# Editing an antibody against a Streptomyces immunity protein

Target, a contact-dependent growth inhibition system immunity protein from Streptomyces: MTRSPNRDRCLEELERDCWPVPPADATRLVATAHALRRRPIGELTAEDMRLLIGQDIALPYLLPLALKVLRDNPMAEGDMLRG

Starting antibody Fv, numbered sequentially along each chain: VH: DVQLQESGPSLVKPSQTLSLTCSVTGDSVTSNVWSWIRKFPGNRLEYMGYVDYNGNTYYNPSLKSRISITRDTSKNQYYLDLNSVTTEDTATYYCANYYRPYWGQGTLVTVSA VL: DIVLTQSPATLSVTPGNSVSLSCRASQSVIDLLHWYQQKSHESPRLLIKYASTRASGIPSRFSGSGSGTDFTLSINSVETEDFGMYFCQQDLYWPFTFGGGTKLEIK

Structure prediction before any mutation:
């Protein structure tokens, strides 16, 4: 935990799956998904997680985090569930 | 806790292969993604390439297939080979982690006849 | 390749004053834009990751802002240890690229 806390790791590290970097002409959705997979998971917003979950990306890691965010900020529940 | 240290020759003759070693401590070389980056005289930085968890490599097209990055799990090291060097390859070479910006101290390599 | 254009090339400042450094990308990098400091004879040190997040151990006088193509590094109340080179870097598109740097020097 303390050497490499999960909060500082990104989804690519947790899944041990380094996606090939997108070409510059990738769609906004594709580029955004790649960007979010490299962002530390502690910095993902509820909207970020909704996007990834809606694309079936990294559910084993994201669902527990989404539930924690909902317990800590009930306002975020509406945003995630509406998506 | 992760430390990276470059080693290798400081002087290489034109047309030879520049070979550098990065020794990794505090992490396994197969448990992360590792990069080579160089800084030219005049403060220009170039991301040369990286090797991923599966040993797949990705190289900057500017290097025109002259570059090779490899790993040795038993020594916990990864390597840079840059062939057919010219004086334009004179730079400080860094090993670095792809995700977290742990950089080695750098090693100056001069390409000179 | 994504070109990162940093301005100014050199910024002279009296310690205690505040400065802003600019990085402009030739196309959107979303927020995968990072700021590094490099002092003489040292390796680059990460200051700001993902446009606005301070890296661990970085003083609060450093802050980053922007998204898409226009990014700013701000240093409030510059201290003497802050002088050196500053680079922006993008890692959304391959090859990853760096800006040309801004030299922060004493006025």
């Amino acid at each position: 935990m303390t050497r490499s806390p999960n909060r500082d790791r990104c989804l690519e590290e947790l899944e041990r799956d380094c996606w090939p970097v997108p070409p510059a002409d990738a769609t906004r959705l594709v580029a955004t998904a790649h960007a979010l997979r490299r962002r530390p998971i502690g910095e993902l917003t509820a909207e970020d997680m909704r996007l990834l979950i809606g694309q079936d990306i990294a559910l084993p890691y994201l669902l527990p985090l989404a539930l924690k965010v909902l317990r800590d900020n009930p306002m975020a529940e509406g945003d995630m569930l509406r998506g | 806790d992760v430390q990276l240290q470059e080693s290798g020759p400081s002087l290489v003759k034109p047309s030879q292969t520049l070979s550098l070693t990065c020794s990794v401590t505090g992490d396994s070389v197969t448990s992360n993604v590792w990069s080579w980056i160089r800084k030219f005289p005049g403060n220009r930085l170039e991301y040369m390439g990286y090797v991923d968890y599966n040993g797949n490599t990705y190289y900057n097209p500017s290097l025109k297939s002259r570059i090779s990055i490899t790993r040795d799990t038993s020594k916990n090291q990864y390597y840079l080979d840059l062939n057919s060097v010219t004086t334009e390859d004179t730079a400080t070479y860094y090993c670095a982690n792809y995700y977290r910006p742990y950089w080695g101290q750098g090693t100056l390599v001069t390409v000179s006849a | 390749d994504i070109v990162l254009t940093q301005s100014p090339a050199t910024l002279s400042v009296t310690p205690g004053n505040s400065v802003s450094l600019s990085c402009r990308a030739s196309q959107s990098v979303i927020d995968l834009l990072h700021w590094y400091q490099q002092k003489s004879h040292e390796s680059p040190r990460l200051l700001i990751k993902y446009a606005s997040t301070r890296a661990s151990g970085i003083p609060s006088r450093f802050s980053g802002s922007g998204s898409g193509t226009d990014f700013t590094l701000s240093i409030n109340s510059v201290e003497t240890e802050d002088f050196g080179m500053y680079f922006c870097q993008q890692d959304l598109y391959w090859p990853f690229t760096f800006g040309g740097g801004t030299k922060l020097e004493i006025k």

All structures and binding outcomes here are predictions, with no experiments behind them.

## Round 1

Problem: Does VL F96L improve predicted complementarity with the target?

Solution: No, it is about unchanged, so the parent sequence stays. In CDR-L3, leucine covers target Val21 as phenylalanine does, suggesting that the ring is dispensable.

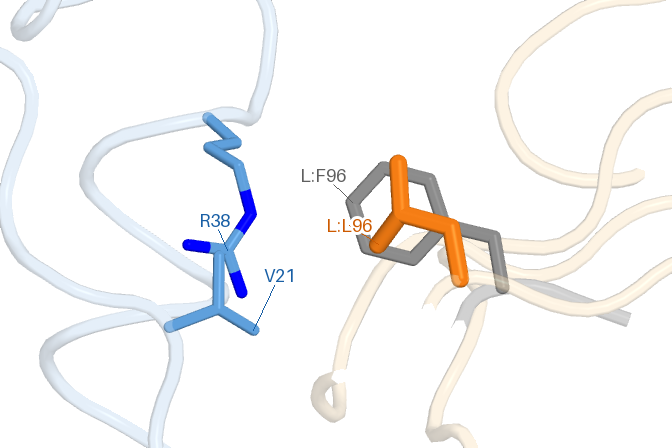
VL F96L near target Val21 and Arg38, with the old side chain gray, the new orange and target residues blue. These views use one predicted model apiece and draw its polar contacts as dashes; the description keeps to bonds found in a majority of the models.

## Round 2

Problem: Are VH G26V and Y53R expected to increase affinity?

Solution: No; a large decrease is expected, with no reliable placement. Gly26 makes no lasting target contact, while Tyr53 in CDR-H2 lies against target Arg16 and Cys18. Arginine might repel Arg16, but valine could also strain the backbone.

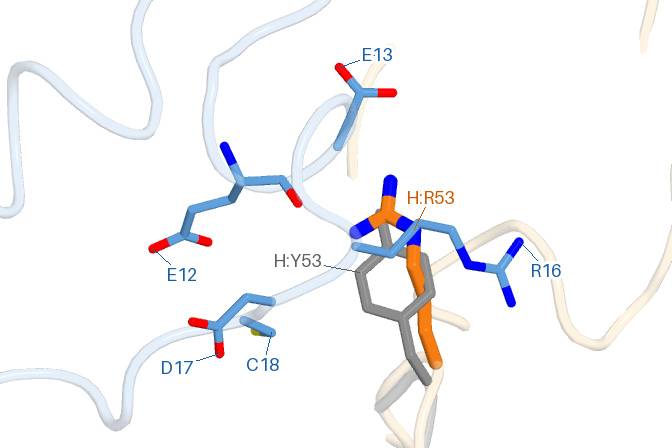
VH Y53R, overlaid on the parent's pose, near target Arg16 and Cys18.

## Round 3

Problem: Would VH Y98D help or hurt the predicted interaction?

Solution: Hurt, badly, leaving the binding mode uncertain. Tyr98 in CDR-H3 rests on target Cys18. A short, charged aspartate probably cannot replace that broad contact.

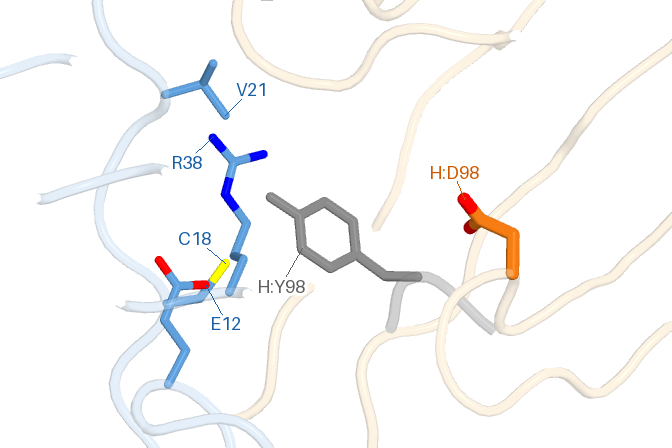
VH Y98D, overlaid on the parent's pose, near target Cys18 and Arg38.

## Round 4

Problem: Is VH N32H with VL K49R and Y93W a predicted downgrade?

Solution: Yes, a steep one, with no dependable complex. VH Asn32 has no stable contact, framework VL Lys49 grazes target Pro40 and Glu43, and VL Tyr93 covers the target's Pro22–Ala24 loop. Any of the larger replacements might crowd its surroundings.

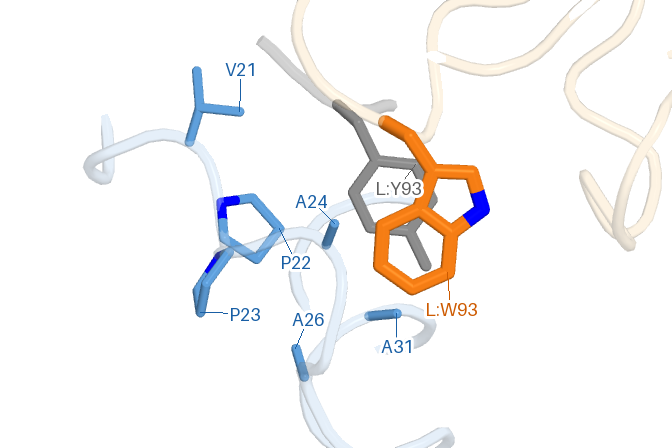
VL Y93W near target Pro22, Pro23 and Ala24.

## Round 5

Problem: Only variants predicted to bind better fit the budget. Does VL I30Y with F96L qualify?

Solution: It qualifies, and becomes the parent sequence. Leu96 still meets target Val21. In CDR-L1, Tyr30 keeps isoleucine's contact with target Thr32 but loses Ala31. Since F96L alone is neutral, tyrosine probably supplies the gain, though these contacts do not explain it.

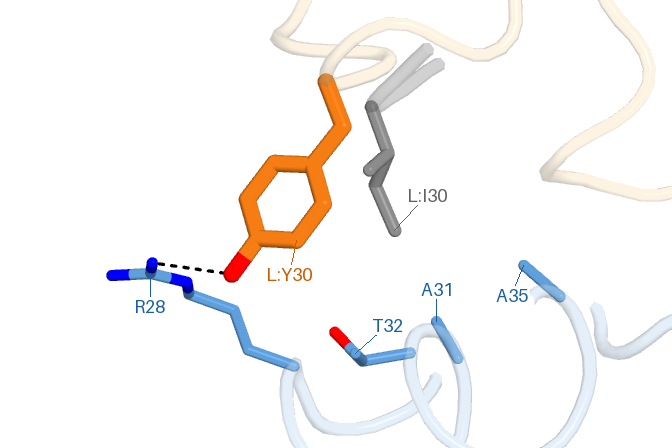
VL I30Y near target Arg28, Ala31 and Thr32.

## Round 6

Problem: Do VH Y53N and VL Y30V improve the modelled fit?

Solution: No, it worsens greatly, and the antibody's position is unresolved. Smaller side chains replace the rings against target Arg16 and Cys18 (VH) and Thr32 (VL). Either may leave a gap.

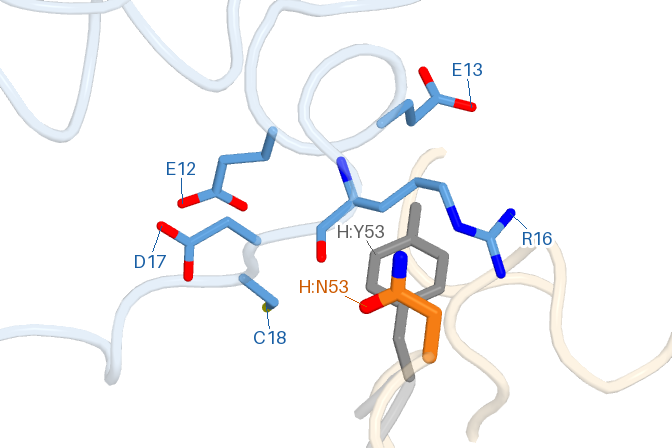
VH Y53N near target Arg16 and Cys18.

## Round 7

Problem: Are VL L32D, Y50D and L96A expected to raise affinity?

Solution: No; a sharp fall is expected, without a credible pose. Leu32 touches target Ala35, and Leu96 touches Val21. Tyr50 in CDR-L2 covers target Arg39 and Pro40 and hydrogen-bonds to Arg38's backbone. The lost nonpolar surface may outweigh any attraction between aspartates and arginines.

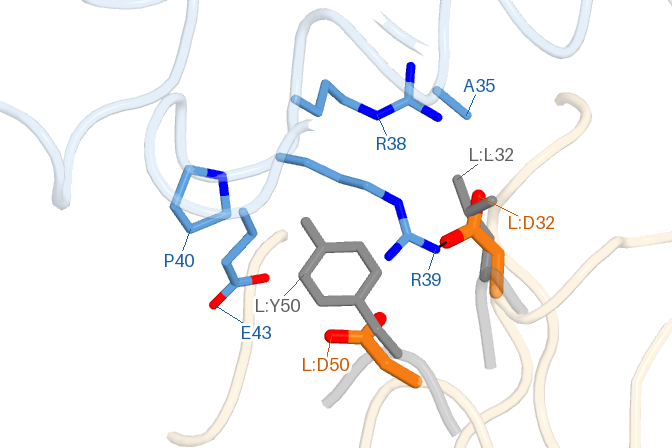
VL Y50D and L32D near target Ala35, Arg38, Arg39 and Pro40.

## Round 8

Problem: Would VH Y53W and VL D31K help or hurt predicted binding?

Solution: Hurt, severely; no clear arrangement emerges. Lysine replaces Asp31's salt bridge to target Arg39 with a like charge, while tryptophan may be too bulky beside target Arg16 and Cys18. Either could be responsible.

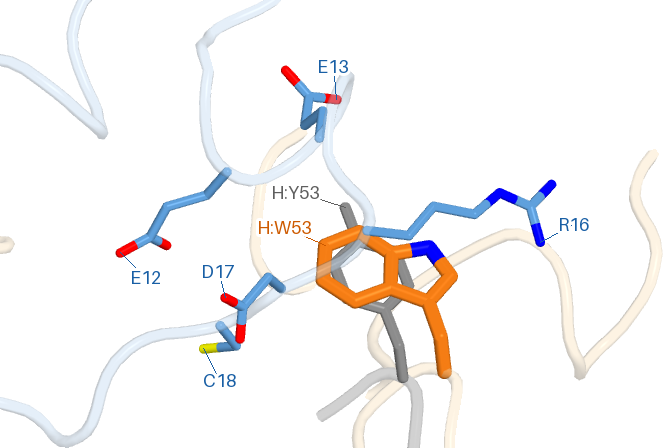
VH Y53W near target Arg16 and Cys18.

## Round 9

Problem: Should VH S31L, N32D and Y58A count as a predicted downgrade?

Solution: No, an upgrade, and all are carried forward. In CDR-H1, Leu31 trades serine's hydrogen bond to target Arg16 for packing against it. Asp32 sits near the like charge of target Glu13, which asparagine only brushes. Ala58 gives up target Pro20, while VH Tyr50 gains Cys18. The new packing may outweigh the costs, but no edit is isolated.

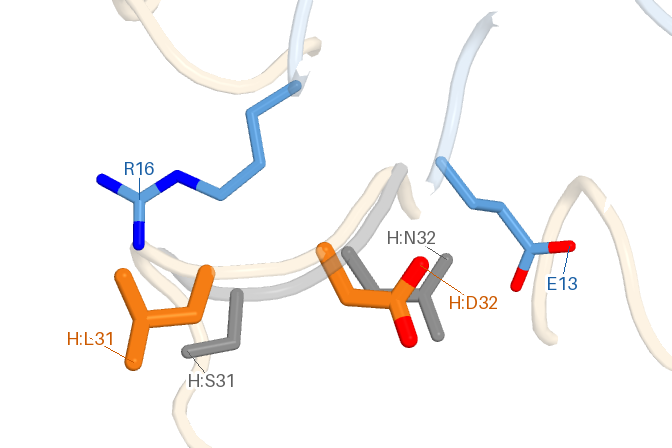
VH S31L and N32D near target Glu13 and Arg16.

## Round 10

Problem: Do VL Y30I and D31S earn a place by improving predicted binding?

Solution: They don't; it goes down. In this parent, Tyr30 lies against target Arg28 and hydrogen-bonds to it, whereas isoleucine only skims the nearby helix. Serine loses Asp31's salt bridge to target Arg39, and VL Lys49 loses its bridge to Glu43. Added packing elsewhere apparently cannot compensate.

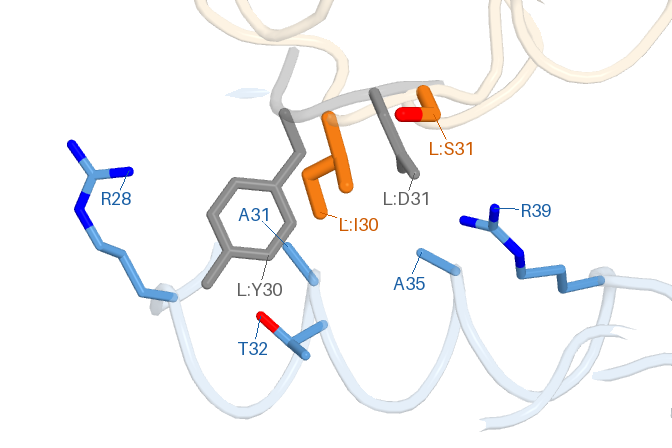
VL Y30I and D31S near target Arg28, Ala31 and Arg39.

## Round 11

Problem: Do VH Y50H and VL Y93D improve computed complementarity?

Solution: No, it is much poorer, with no trustworthy placement. VH Tyr50 touches target Cys18, and VL Tyr93 spans target Pro23, Ala24 and Ala31. Smaller, more polar residues probably suit these nonpolar patches poorly.

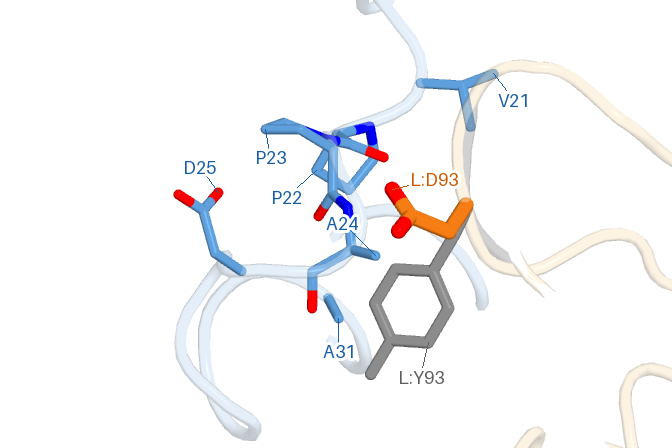
VL Y93D, overlaid on the parent's pose, near target Pro23, Ala24 and Ala31.

## Round 12

Problem: Is higher affinity expected from VH Y53L and Y99Q with VL L96W?

Solution: No; far lower affinity is expected, and the geometry is uncertain. Tyr53 covers target Arg16–Cys18. Tyr99 lies across target Cys10, Glu12 and Glu13, hydrogen-bonding to Glu12. Losing either ring could matter, as could crowding target Val21 with tryptophan.

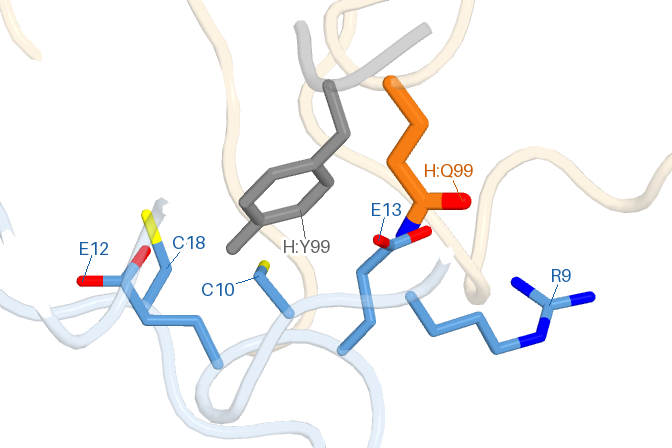
VH Y99Q, overlaid on the parent's pose, near target Cys10, Glu12 and Glu13.

## Round 13

Problem: Would VL L32Q help or hurt the modelled interaction?

Solution: Help, so it joins the parent sequence. In CDR-L1, glutamine meets target Ala35 just as leucine does, so the contacts leave the gain unexplained. A neutral polar tip may suit the neighborhood of target Arg38 and Arg39.

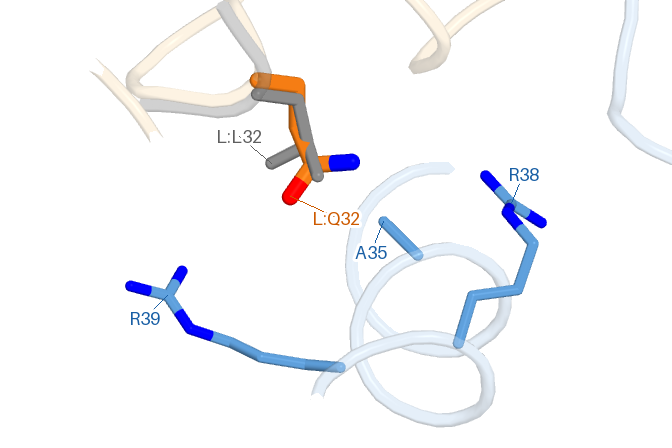
VL L32Q near target Ala35, Arg38 and Arg39.

## Round 14

Problem: Is VH V33F with VL D31F and W94T a predicted step down?

Solution: Yes, a large one, with no settled binding mode. Phenylalanine may crowd VH Val33's spot against target Cys18, and cannot keep VL Asp31's bridge to Arg39. VL Trp94 covers target Val21 and pairs backbones with Pro22; threonine offers much less surface. Their separate effects are unknown.

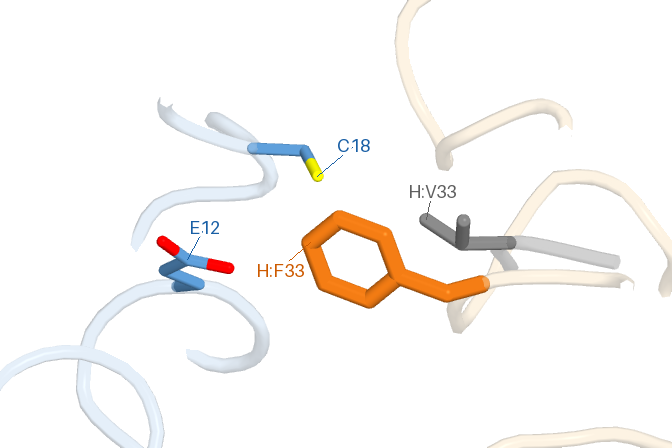
VH V33F, overlaid on the parent's pose, near target Glu12 and Cys18.

## Round 15

Problem: Does VH Y53F with VL Q32N and L92Q qualify as a predicted improvement?

Solution: It doesn't; computed binding is flat, and the parent stays. Phe53 keeps target Arg16 and Cys18 and adds Glu12 and Asp17. The shorter Asn32 scarcely reaches target Ala35, while Gln92 swaps packing on target Ala31 for a hydrogen bond to its backbone. Gains and losses may cancel.

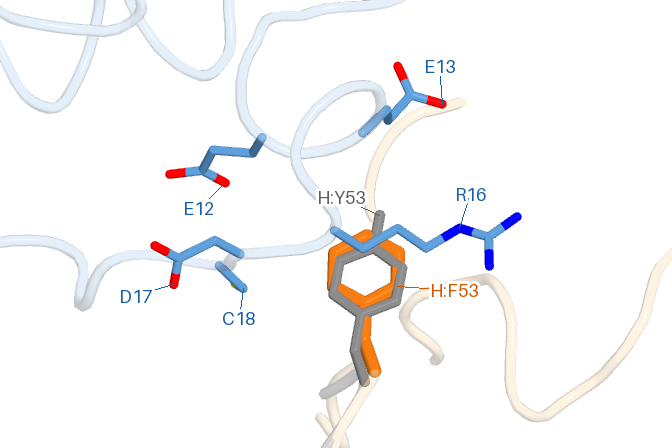
VH Y53F near target Glu12, Arg16, Asp17 and Cys18.

## Round 16

Problem: Do VH Y98E and VL L96G improve the predicted fit?

Solution: No, it deteriorates sharply, leaving no convincing complex. Tyr98 now touches target Cys18 and Arg38, and glycine removes the side chain against target Val21. Glutamate may fail as aspartate does, though glycine could contribute.

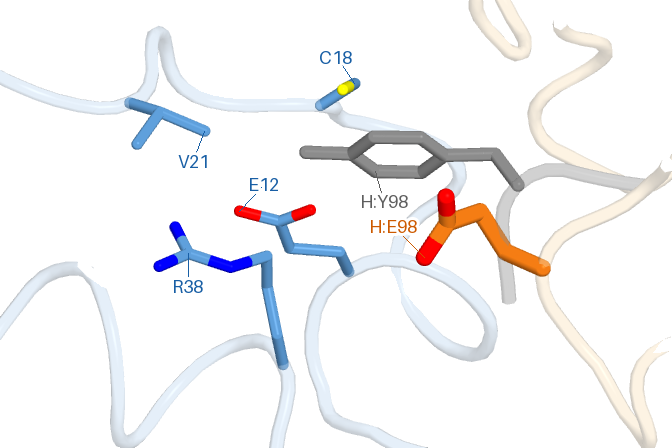
VH Y98E, overlaid on the parent's pose, near target Cys18 and Arg38.

## Round 17

Problem: Is VH Y53R alone expected to increase affinity?

Solution: No; a decrease is expected. Arginine still touches target Arg16 but brings a like charge and loses Cys18. VH Leu31 and Val33 also lose their contacts, though VL Gln32 gains a hydrogen bond to target Arg39. Repulsion plausibly loosens this patch.

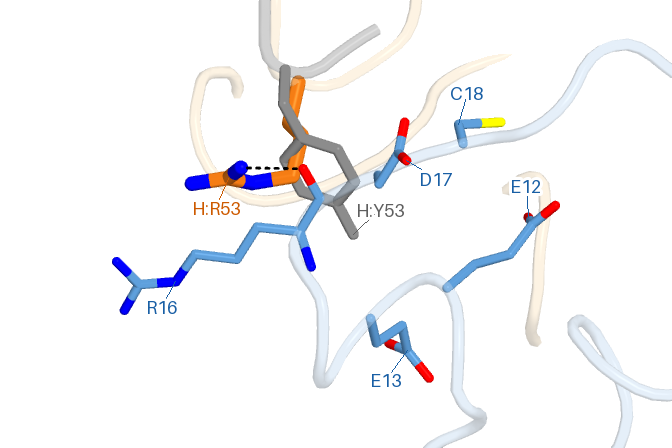
VH Y53R near target Arg16 and Cys18.

## What this target wants

The best design, from round 13, carries VH S31L, N32D and Y58A with VL I30Y, L32Q and F96L. Its modelled interface is confident, and it is predicted to bind far better than the start.

Final sequence: VH: DVQLQESGPSLVKPSQTLSLTCSVTGDSVTLDVWSWIRKFPGNRLEYMGYVDYNGNTAYNPSLKSRISITRDTSKNQYYLDLNSVTTEDTATYYCANYYRPYWGQGTLVTVSA VL: DIVLTQSPATLSVTPGNSVSLSCRASQSVYDQLHWYQQKSHESPRLLIKYASTRASGIPSRFSGSGSGTDFTLSINSVETEDFGMYFCQQDLYWPLTFGGGTKLEIK

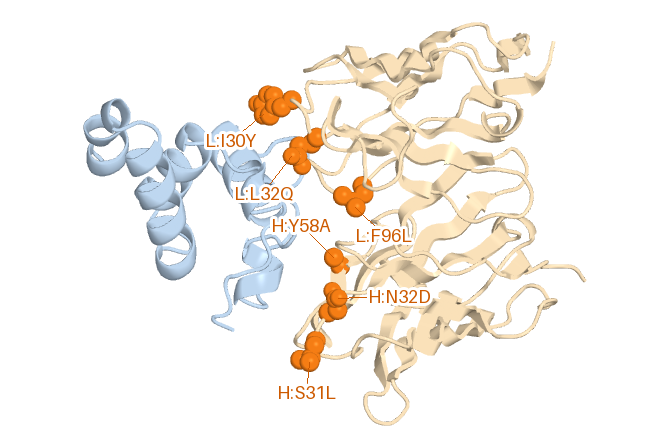
The final complex, with the target pale blue, the binder pale orange and changed side chains as orange spheres.

The predictions favor uncharged packing around target Cys18 from VH Val33, Tyr50, Tyr53 and Tyr98. At VH 53, tyrosine or phenylalanine appears suitable, with Leu31 alongside on target Arg16. VH Tyr99 and Arg100 supply a hydrogen bond to target Glu12 and a salt bridge to Glu13.

In VL, they favor Tyr93, Trp94 and leucine or phenylalanine at 96 along the target's Val21–Ala24 loop. Tyr30 suits target Arg28, Gln32 suits Ala35, and Tyr50 covers Arg39 and Pro40. Asp31 and Lys49 provide opposite charges for target Arg39 and Glu43.

The clearest things to avoid are aspartate at VH 98 and arginine at VH 53, each predicted to weaken binding alone. Removing the VL Asp31 salt bridge or shrinking other contacting aromatics, apart from VL Phe96 and VH Tyr58, also looks risky, though that evidence comes from combined edits.